Client: Which surface of the target does this binder cover?

Consultant: A largely helical face of a SKP1-like protein from Cyperoideae, along with neighbouring loops. The 71-residue minibinder lays two helices across hydrophobic patches bordered by charged side chains. All structures and binding outcomes here are computational estimates, and none has been measured.

Client: The target sequence is MVLLKCIDGVTVEVAETVALKSKMLKHALEESIPERFIPLDNITGEVMFKIVDYMAMQTELESKKPQEIVEKSPELEGEVAKAEEALKAWKQTVVTWEEKYMDVSMNMLYDLFLGANFMDIQGLLSLCAEKIANLIKGKTVKEIRKTFNITNDFTPEEEEEYQKKYEWAFSD

The starting binder is GVEEFLRRDRARVQGTLSQKLFELMLADAGGDVAEAERRFAPYMMVIDYFMSMLMEQGRPTVEKADAIRRQ

Predicted structure:
């Protein structure tokens, strides 16, 4: 078991096999230090519980992934079809779970995105990025600011810098 | 240094977001890579701008953690 101490003093217990979904935790465990007490000074307990839920479910879902039959021959045609259907159903189960998992506030989505990056959890980072990408697709900068409740403003100098950097994107 | 860490952190986060948006453009283009690249190009500024705004709010992640530790 690994003990994660969050910035707000909450302690979250995680099985070592589940913790391996985080490359940060994997590297810490490789040091073979007894009493794994790992401080996470930038993640709250609420966010950490959500991250651990992802890691635990990903571990469970991966253990249930159907085997693929890569050889396609006439005598295996029926078995290949069954394997393909089982894989398709499993993928749908994953997608359905991930959609429900990502039904979160914008603040939680932001915290998960940065937390997944900090803990180096590639699957969660990708999932958050996909959610964000869908939210920004087809939107202007002004629409994105409203969508994410972004209230900090760039200075006029910063705004000019970005317009110069991407001038080709604004020309007709 | 802290500045180097923040640069690496943004690069990975921004790269992952860029990849996912490109994948959406590719799907919209029916798998046509050249068309997807053409549709994606205007979003490079949008992504960079979004990441700057997001990481500016997230820059205080270290400062926020420091402030909480002072309590």
């Amino acid at each position: 078991m690994v003990l994660l101490k969050c910035i707000d003093g909450v302690t979250v217990e995680v099985a070592e096999t589940v913790a391996l979904k985080s490359k940060m935790l994997k590297h810490a465990l490789e040091e073979s230090i007894p009493e794994r007490f790992i401080p996470l000074d930038n993640i709250t307990g609420e966010v950490m519980f959500k991250i651990v839920d992802y890691m635990a479910m990903q571990t469970e879902l991966e253990s249930k992934k159907p085997q693929e039959i890569v050889e396609k021959s006439p005598e295996l045609e029926g078995e290949v079809a069954k394997a393909e259907e089982a894989l398709k159903a499993w993928k749908q189960t994953v997608v359905t779970w991930e959609e429900k998992y990502m039904d979160v506030s914008m603040n939680m989505l932001y915290d998960l995105f940065l937390g997944a990056n900090f803990m180096d959890i590639q699957g969660l980072l990708s999932l958050c990025a996909e959610k964000i990408a869908n939210l920004i697709k087809g939107k202007t900068v002004k629409e994105i600011r409203k969508t994410f409740n972004i209230t900090n403003d760039f200075t006029p100098e910063e705004e000019e810098e970005y317009q110069k950097k991407y001038e080709w994107a604004f020309s007709d | 240094g802290v500045e180097e860490f923040l640069r690496r952190d943004r690069a990975r986060v921004q790269g992952t977001l860029s990849q996912k948006l490109f994948e959406l453009m590719l799907a919209d283009a029916g798998g046509d890579v050249a068309e997807a690249e053409r549709r994606f190009a205007p979003y490079m500024m949008v992504i960079d701008y979004f990441m700057s705004m997001l990481m500016e709010q997230g820059r205080p992640t270290v400062e926020k953690a420091d402030a909480i530790r002072r309590q």

Binder K20, in helix 1, rests against target A129 and E130. What does K20N do?

Consultant: The predicted effect is negative, so the starting design remains the current lead. The mutant has no reliable pose to inspect. Perhaps asparagine lacks the reach and positive charge that suit a position beside target E130.

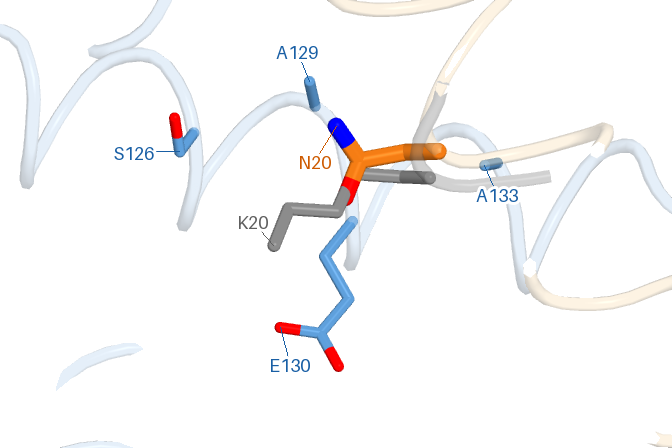
Binder K20N near target S126, A129, E130 and A133, with the old side chain gray, the new one orange and target residues blue. These views use one predicted model apiece and draw its polar contacts as dashes; the text counts only contacts that most of the models share.

Client: Binder P42, in helix 2, has no consistent target contact. What about P42V?

Consultant: It comes out behind in the prediction. Valine reaches target Y166, W168 and A169, but the binder shifts and loses contacts, including the salt bridge from its D48 to target K165. In this setting, accommodating valine may cost more than it returns.

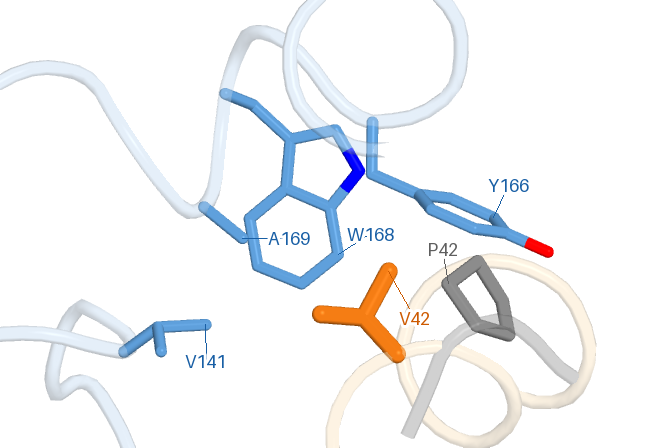
P42V near target V141, Y166, W168 and A169, with the old binder laid onto the new pose.

Client: Binder L17 sits among target A129, I132 and A133. How does L17W fare?

Consultant: It is predicted to bind far more weakly, and no dependable pose emerges. Leucine lies close against the target helix, which probably leaves too little room for tryptophan's rigid double ring.

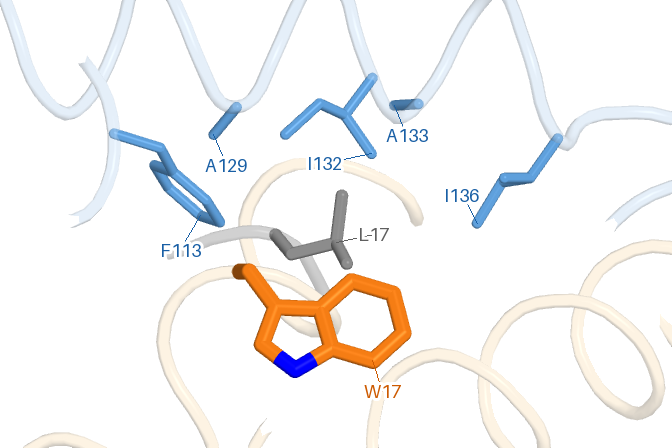
L17W laid onto the earlier pose, beside target F113, A129, I132, A133 and I136.

Client: Next door, binder T16 touches target A129. And T16F?

Consultant: That mutant is inferior by the score. Phenylalanine meets target Q122 and L125 instead, and the pose moves. Despite new hydrogen bonds elsewhere, binder L17 loses target A129, suggesting that the ring unsettles helix 1.

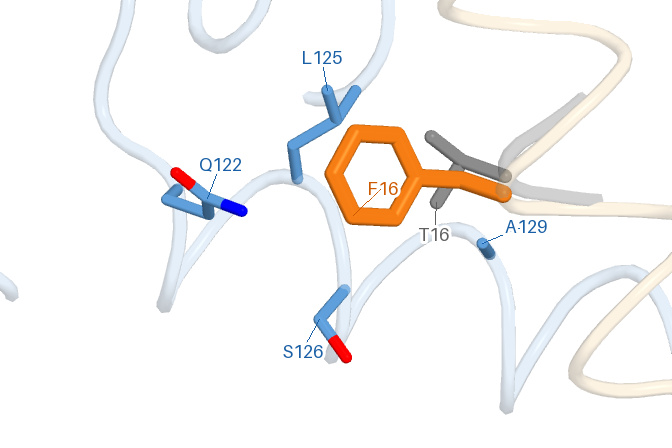
T16F beside target Q122, L125, S126 and A129.

Client: Suppose T16V comes with M45R, D48E and I68L. Binder M45 touches target Y166, D48 engages target Y162, K165 and Y166, and I68 has no regular partner.

Consultant: The prediction is about level, so the current lead stays. In a shifted pose, binder V16 meets target L125 and R45 meets target Y166 and W168, while binder E48 and L68 make no lasting contact. Gains and losses may cancel.

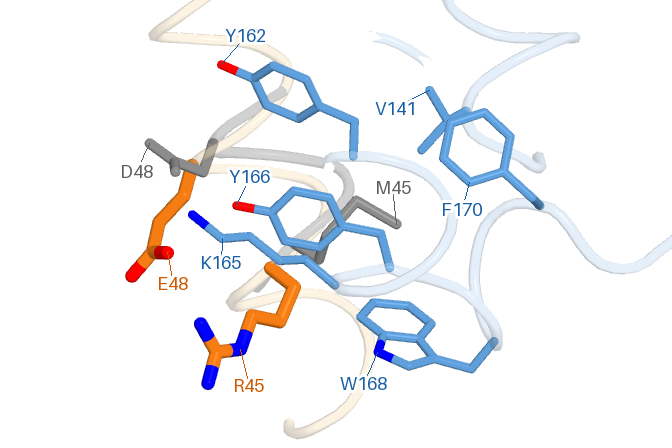
M45R and D48E near target Y162, K165, Y166 and W168.

Client: What about T16K with D48I, changing the residue beside target A129 and the one bridging to target K165?

Consultant: Together their predicted effect is negative. Binder K16 lies along target L125 and A129, I48 has no stable contact, and binder R12 loses target L125. The previous mutant also gives up the contacts of binder D48 without falling behind, so that loss alone is an unconvincing explanation.

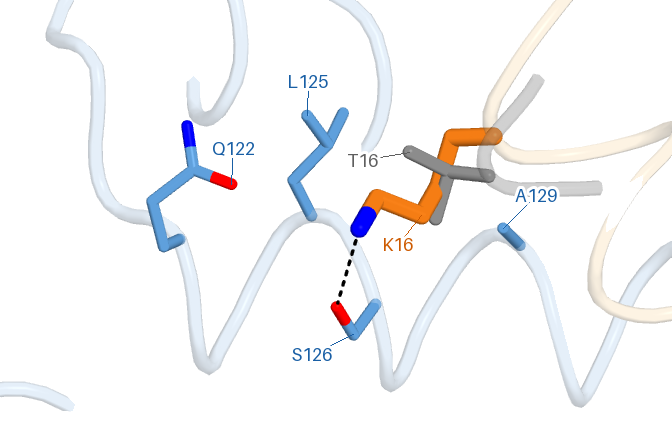
T16K beside target Q122, L125, S126 and A129.

Client: Binder Y49, in helix 2, leans on target F154 and Y162. What happens with Y49E?

Consultant: It comes out far ahead in the prediction and becomes the current lead. Glutamate forms a salt bridge with target R145 and touches I150, despite the nearby negative charge of target E159. The binder resettles, bringing its F5 onto target F118 and its A41 and P42 onto target Y166. The benefit could come from the charge pair or from the seating allowed by removing a bulky ring.

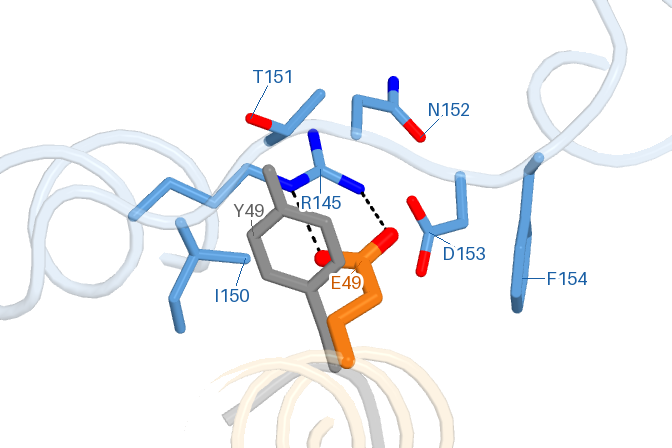
Y49E near target R145, I150, D153 and F154, with the old binder laid onto the new pose.

Client: With Y49E carried forward, binder D9 hydrogen-bonds to target N117, and P42 contacts target Y166, W168 and A169. How about D9T with P42G?

Consultant: This pair is predicted to bind more tightly, and both mutations join the current lead. Threonine only grazes target L114 and N117, and glycine just brushes target V141, Y166, W168 and A169. Such light contacts don't explain the gain, and neither mutation can be credited alone.

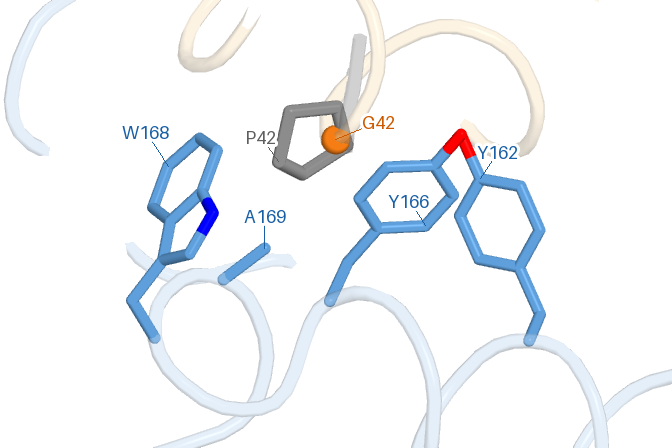
P42G beside target Y162, Y166, W168 and A169.

Client: Binder Q57, further along helix 2, lies against target Y110. Does Q57R matter?

Consultant: The score hardly moves, and glutamine stays. Arginine keeps target Y110, hydrogen-bonds to N107 and pairs with D111. The cost of taking these polar groups out of water may offset the new bonds.

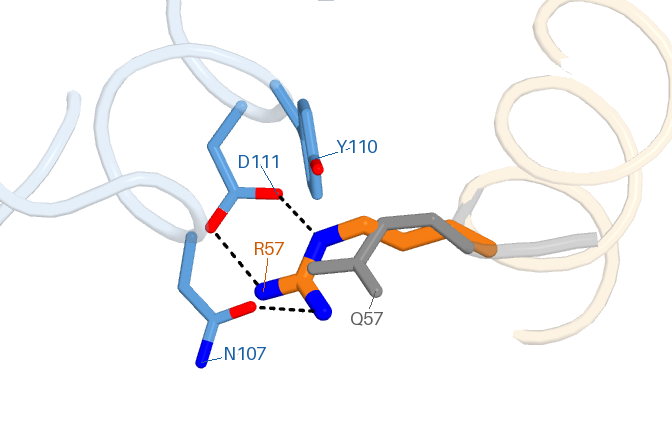
Q57R with target N107, Y110 and D111.

Client: In helix 1, binder R12 hydrogen-bonds to target N117 and makes a salt bridge with D120. What of R12N?

Consultant: It roughly ties with the current lead and is not kept. Asparagine preserves a hydrogen bond to target N117 but drops the salt bridge, which therefore seems to contribute little.

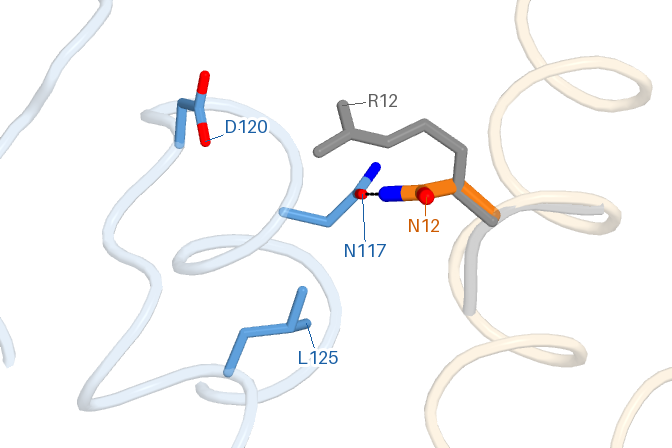
R12N with target N117, D120 and L125.

Client: Binder R39 touches target W168, while F50 nestles among target Y110, I132, F148 and I150. What do R39N and F50I do together?

Consultant: Their predicted effect is neutral, leaving the current lead in place. Asparagine lets go of the target, while isoleucine contacts target I136 and F148. Binder M53 picks up target I150, so neighbouring hydrophobic residues may compensate for the missing ring.

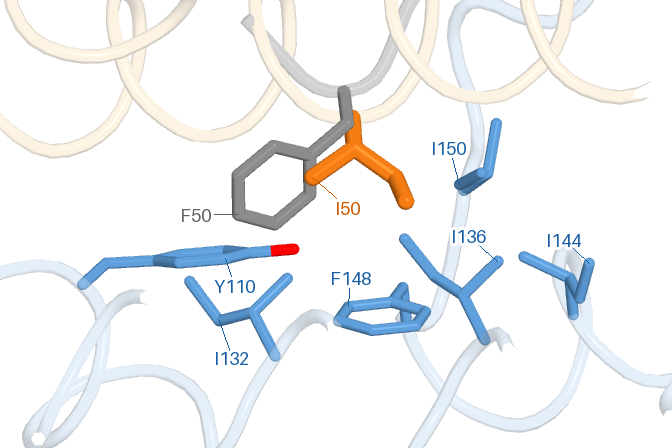
F50I among target Y110, I132, I136, F148 and I150.

Client: Consider T16V, L21F, R38M and L54P. In helix 1, T16 touches target L125 and A129, and L21 touches target A133 and I136. In helix 2, R38 grazes target W168, and L54 covers target Y110, F113 and L114.

Consultant: The mutant is far inferior by the score and cannot be placed with confidence. Proline is a plausible cause, since it breaks backbone hydrogen bonding within a helix, but phenylalanine might also crowd the target. The individual effects cannot be separated.

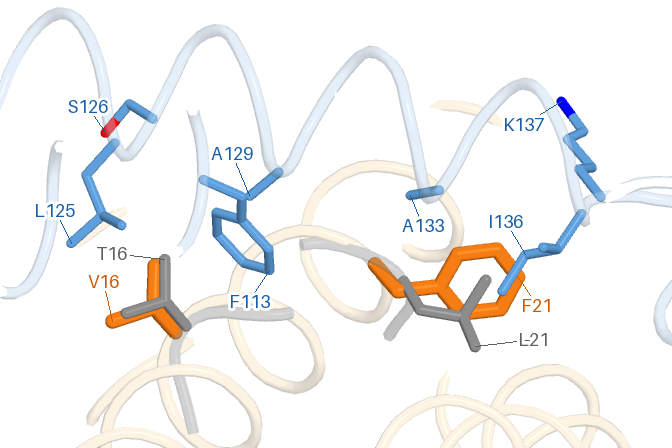
L21F and T16V near target L125, A129, A133 and I136.

Client: How about A41V, G42V, M45R and G58Y, all in helix 2? Binder A41 touches target Y166, G42 skims the patch around target W168, M45 meets target F154 and Y162, and G58 just reaches target L114.

Consultant: The combination is superior by the score and becomes the current lead. Binder V41 keeps target Y166, and V42 fits against target Y162, Y166, W168 and A169. Binder R45 retains methionine's aromatic partners while adding salt bridges to target D153 and E158 and a hydrogen bond to the D153 backbone. Binder Y58 rests on target L114 and hydrogen-bonds to target N42.

Fuller packing and matched charges probably help, though no single mutation is isolated. Valine at binder position 42 falls behind in the starting design, and M45R appears in an earlier neutral mutant, so their value may depend on their surroundings.

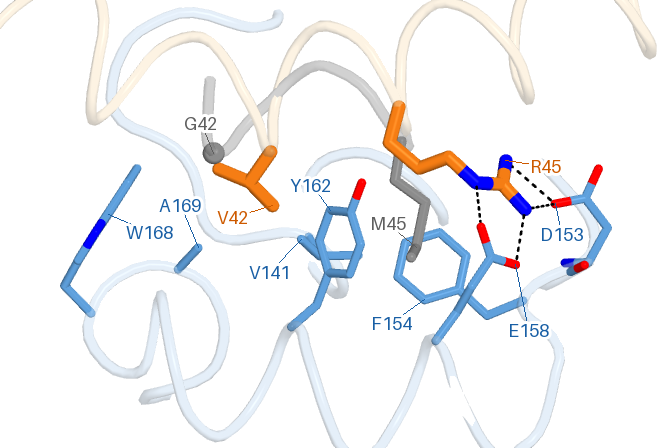
M45R and G42V with target D153, F154, E158, Y162, W168 and A169.

Client: With those mutations retained, binder R38 lightly touches target Y166. What does R38F change?

Consultant: Very little in the prediction, so arginine stays. Phenylalanine makes fuller contact with target Y166, but binder V41 and V42 already cover that ring, perhaps leaving little to gain.

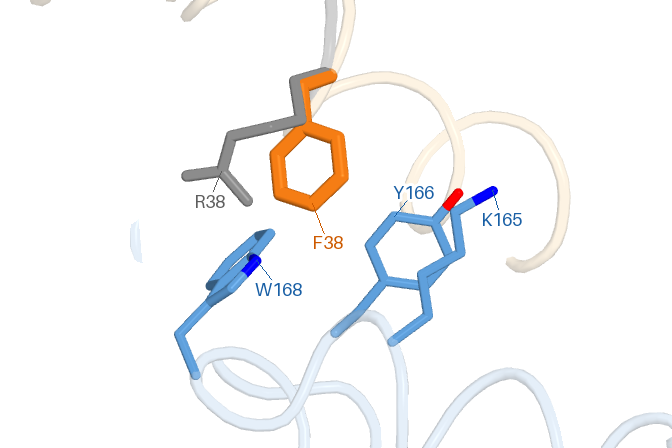
R38F beside target K165, Y166 and W168.

Client: Binder E49 pairs with target R145, touches I150, D153 and F154, and hydrogen-bonds to the D153 backbone. And E49V?

Consultant: It comes out about even, and the current lead is unchanged. Valine keeps target I150 and D153 without the salt bridge, and removes a negative charge close to D153. Those effects may balance. It also suggests that the advantage of Y49E may owe much to removing tyrosine.

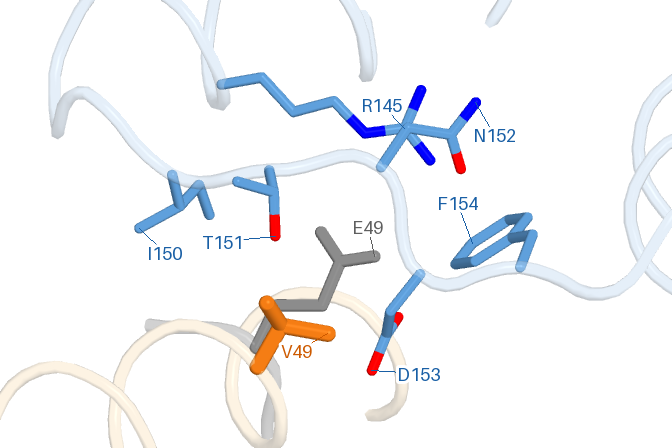
E49V near target R145, I150, D153 and F154.

Client: Binder F5 contacts target F118, and F50 still sits among target Y110, I132, F148 and I150. What about F5V with F50V?

Consultant: Predicted binding is much the same, and neither is adopted. Binder V5 has no persistent contact, and V50 keeps only target F148. Binder M53 again takes up target I150, possibly cushioning the loss.

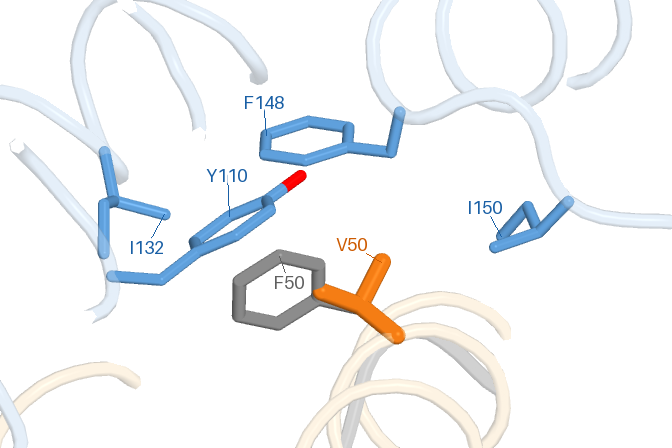
F50V among target Y110, I132, F148 and I150.

Client: Which design ranks best overall?

Consultant: The one carrying D9T, A41V, P42V, M45R, Y49E and G58Y. It is far ahead of the start in the prediction, with a confidently modelled interface. Its sequence is GVEEFLRRTRARVQGTLSQKLFELMLADAGGDVAEAERRFVVYMRVIDEFMSMLMEQYRPTVEKADAIRRQ

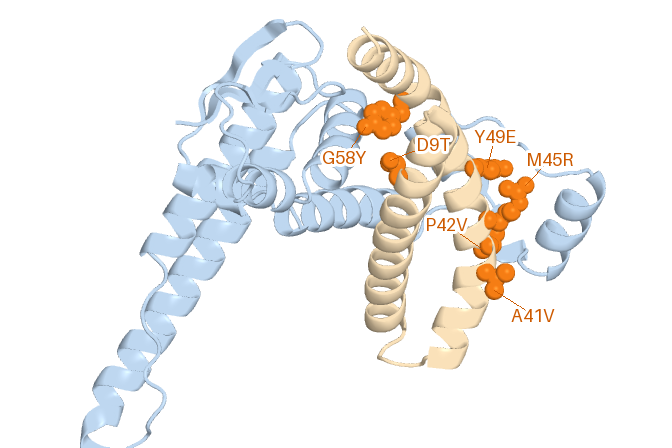
The whole final complex, with the target pale blue, the binder pale orange and side chains that differ from the start as orange spheres.

Client: So what does this target want from a binder?

Consultant: Along helix 1, the predictions favor moderately sized hydrophobic residues, with binder L17, L21 and L24 lining the target from A129 to K137, though L24 is never varied. They also favor keeping binder K20 beside target E130 and a small side chain at position 16.

Along helix 2, they favor something smaller than tyrosine at 49, either glutamate or valine. As a group, they favor valines at 41 and 42 against the aromatic patch around target Y166, arginine at 45 facing target D153 and E158, and tyrosine at 58 by target L114. Position 50 tolerates smaller hydrophobic residues in the combinations tried, while salt bridges from 12 and 57 appear optional.

The changes to avoid, by these predictions, are bulky rings at binder 16 or 17, asparagine at 20 and, less certainly, proline in place of L54.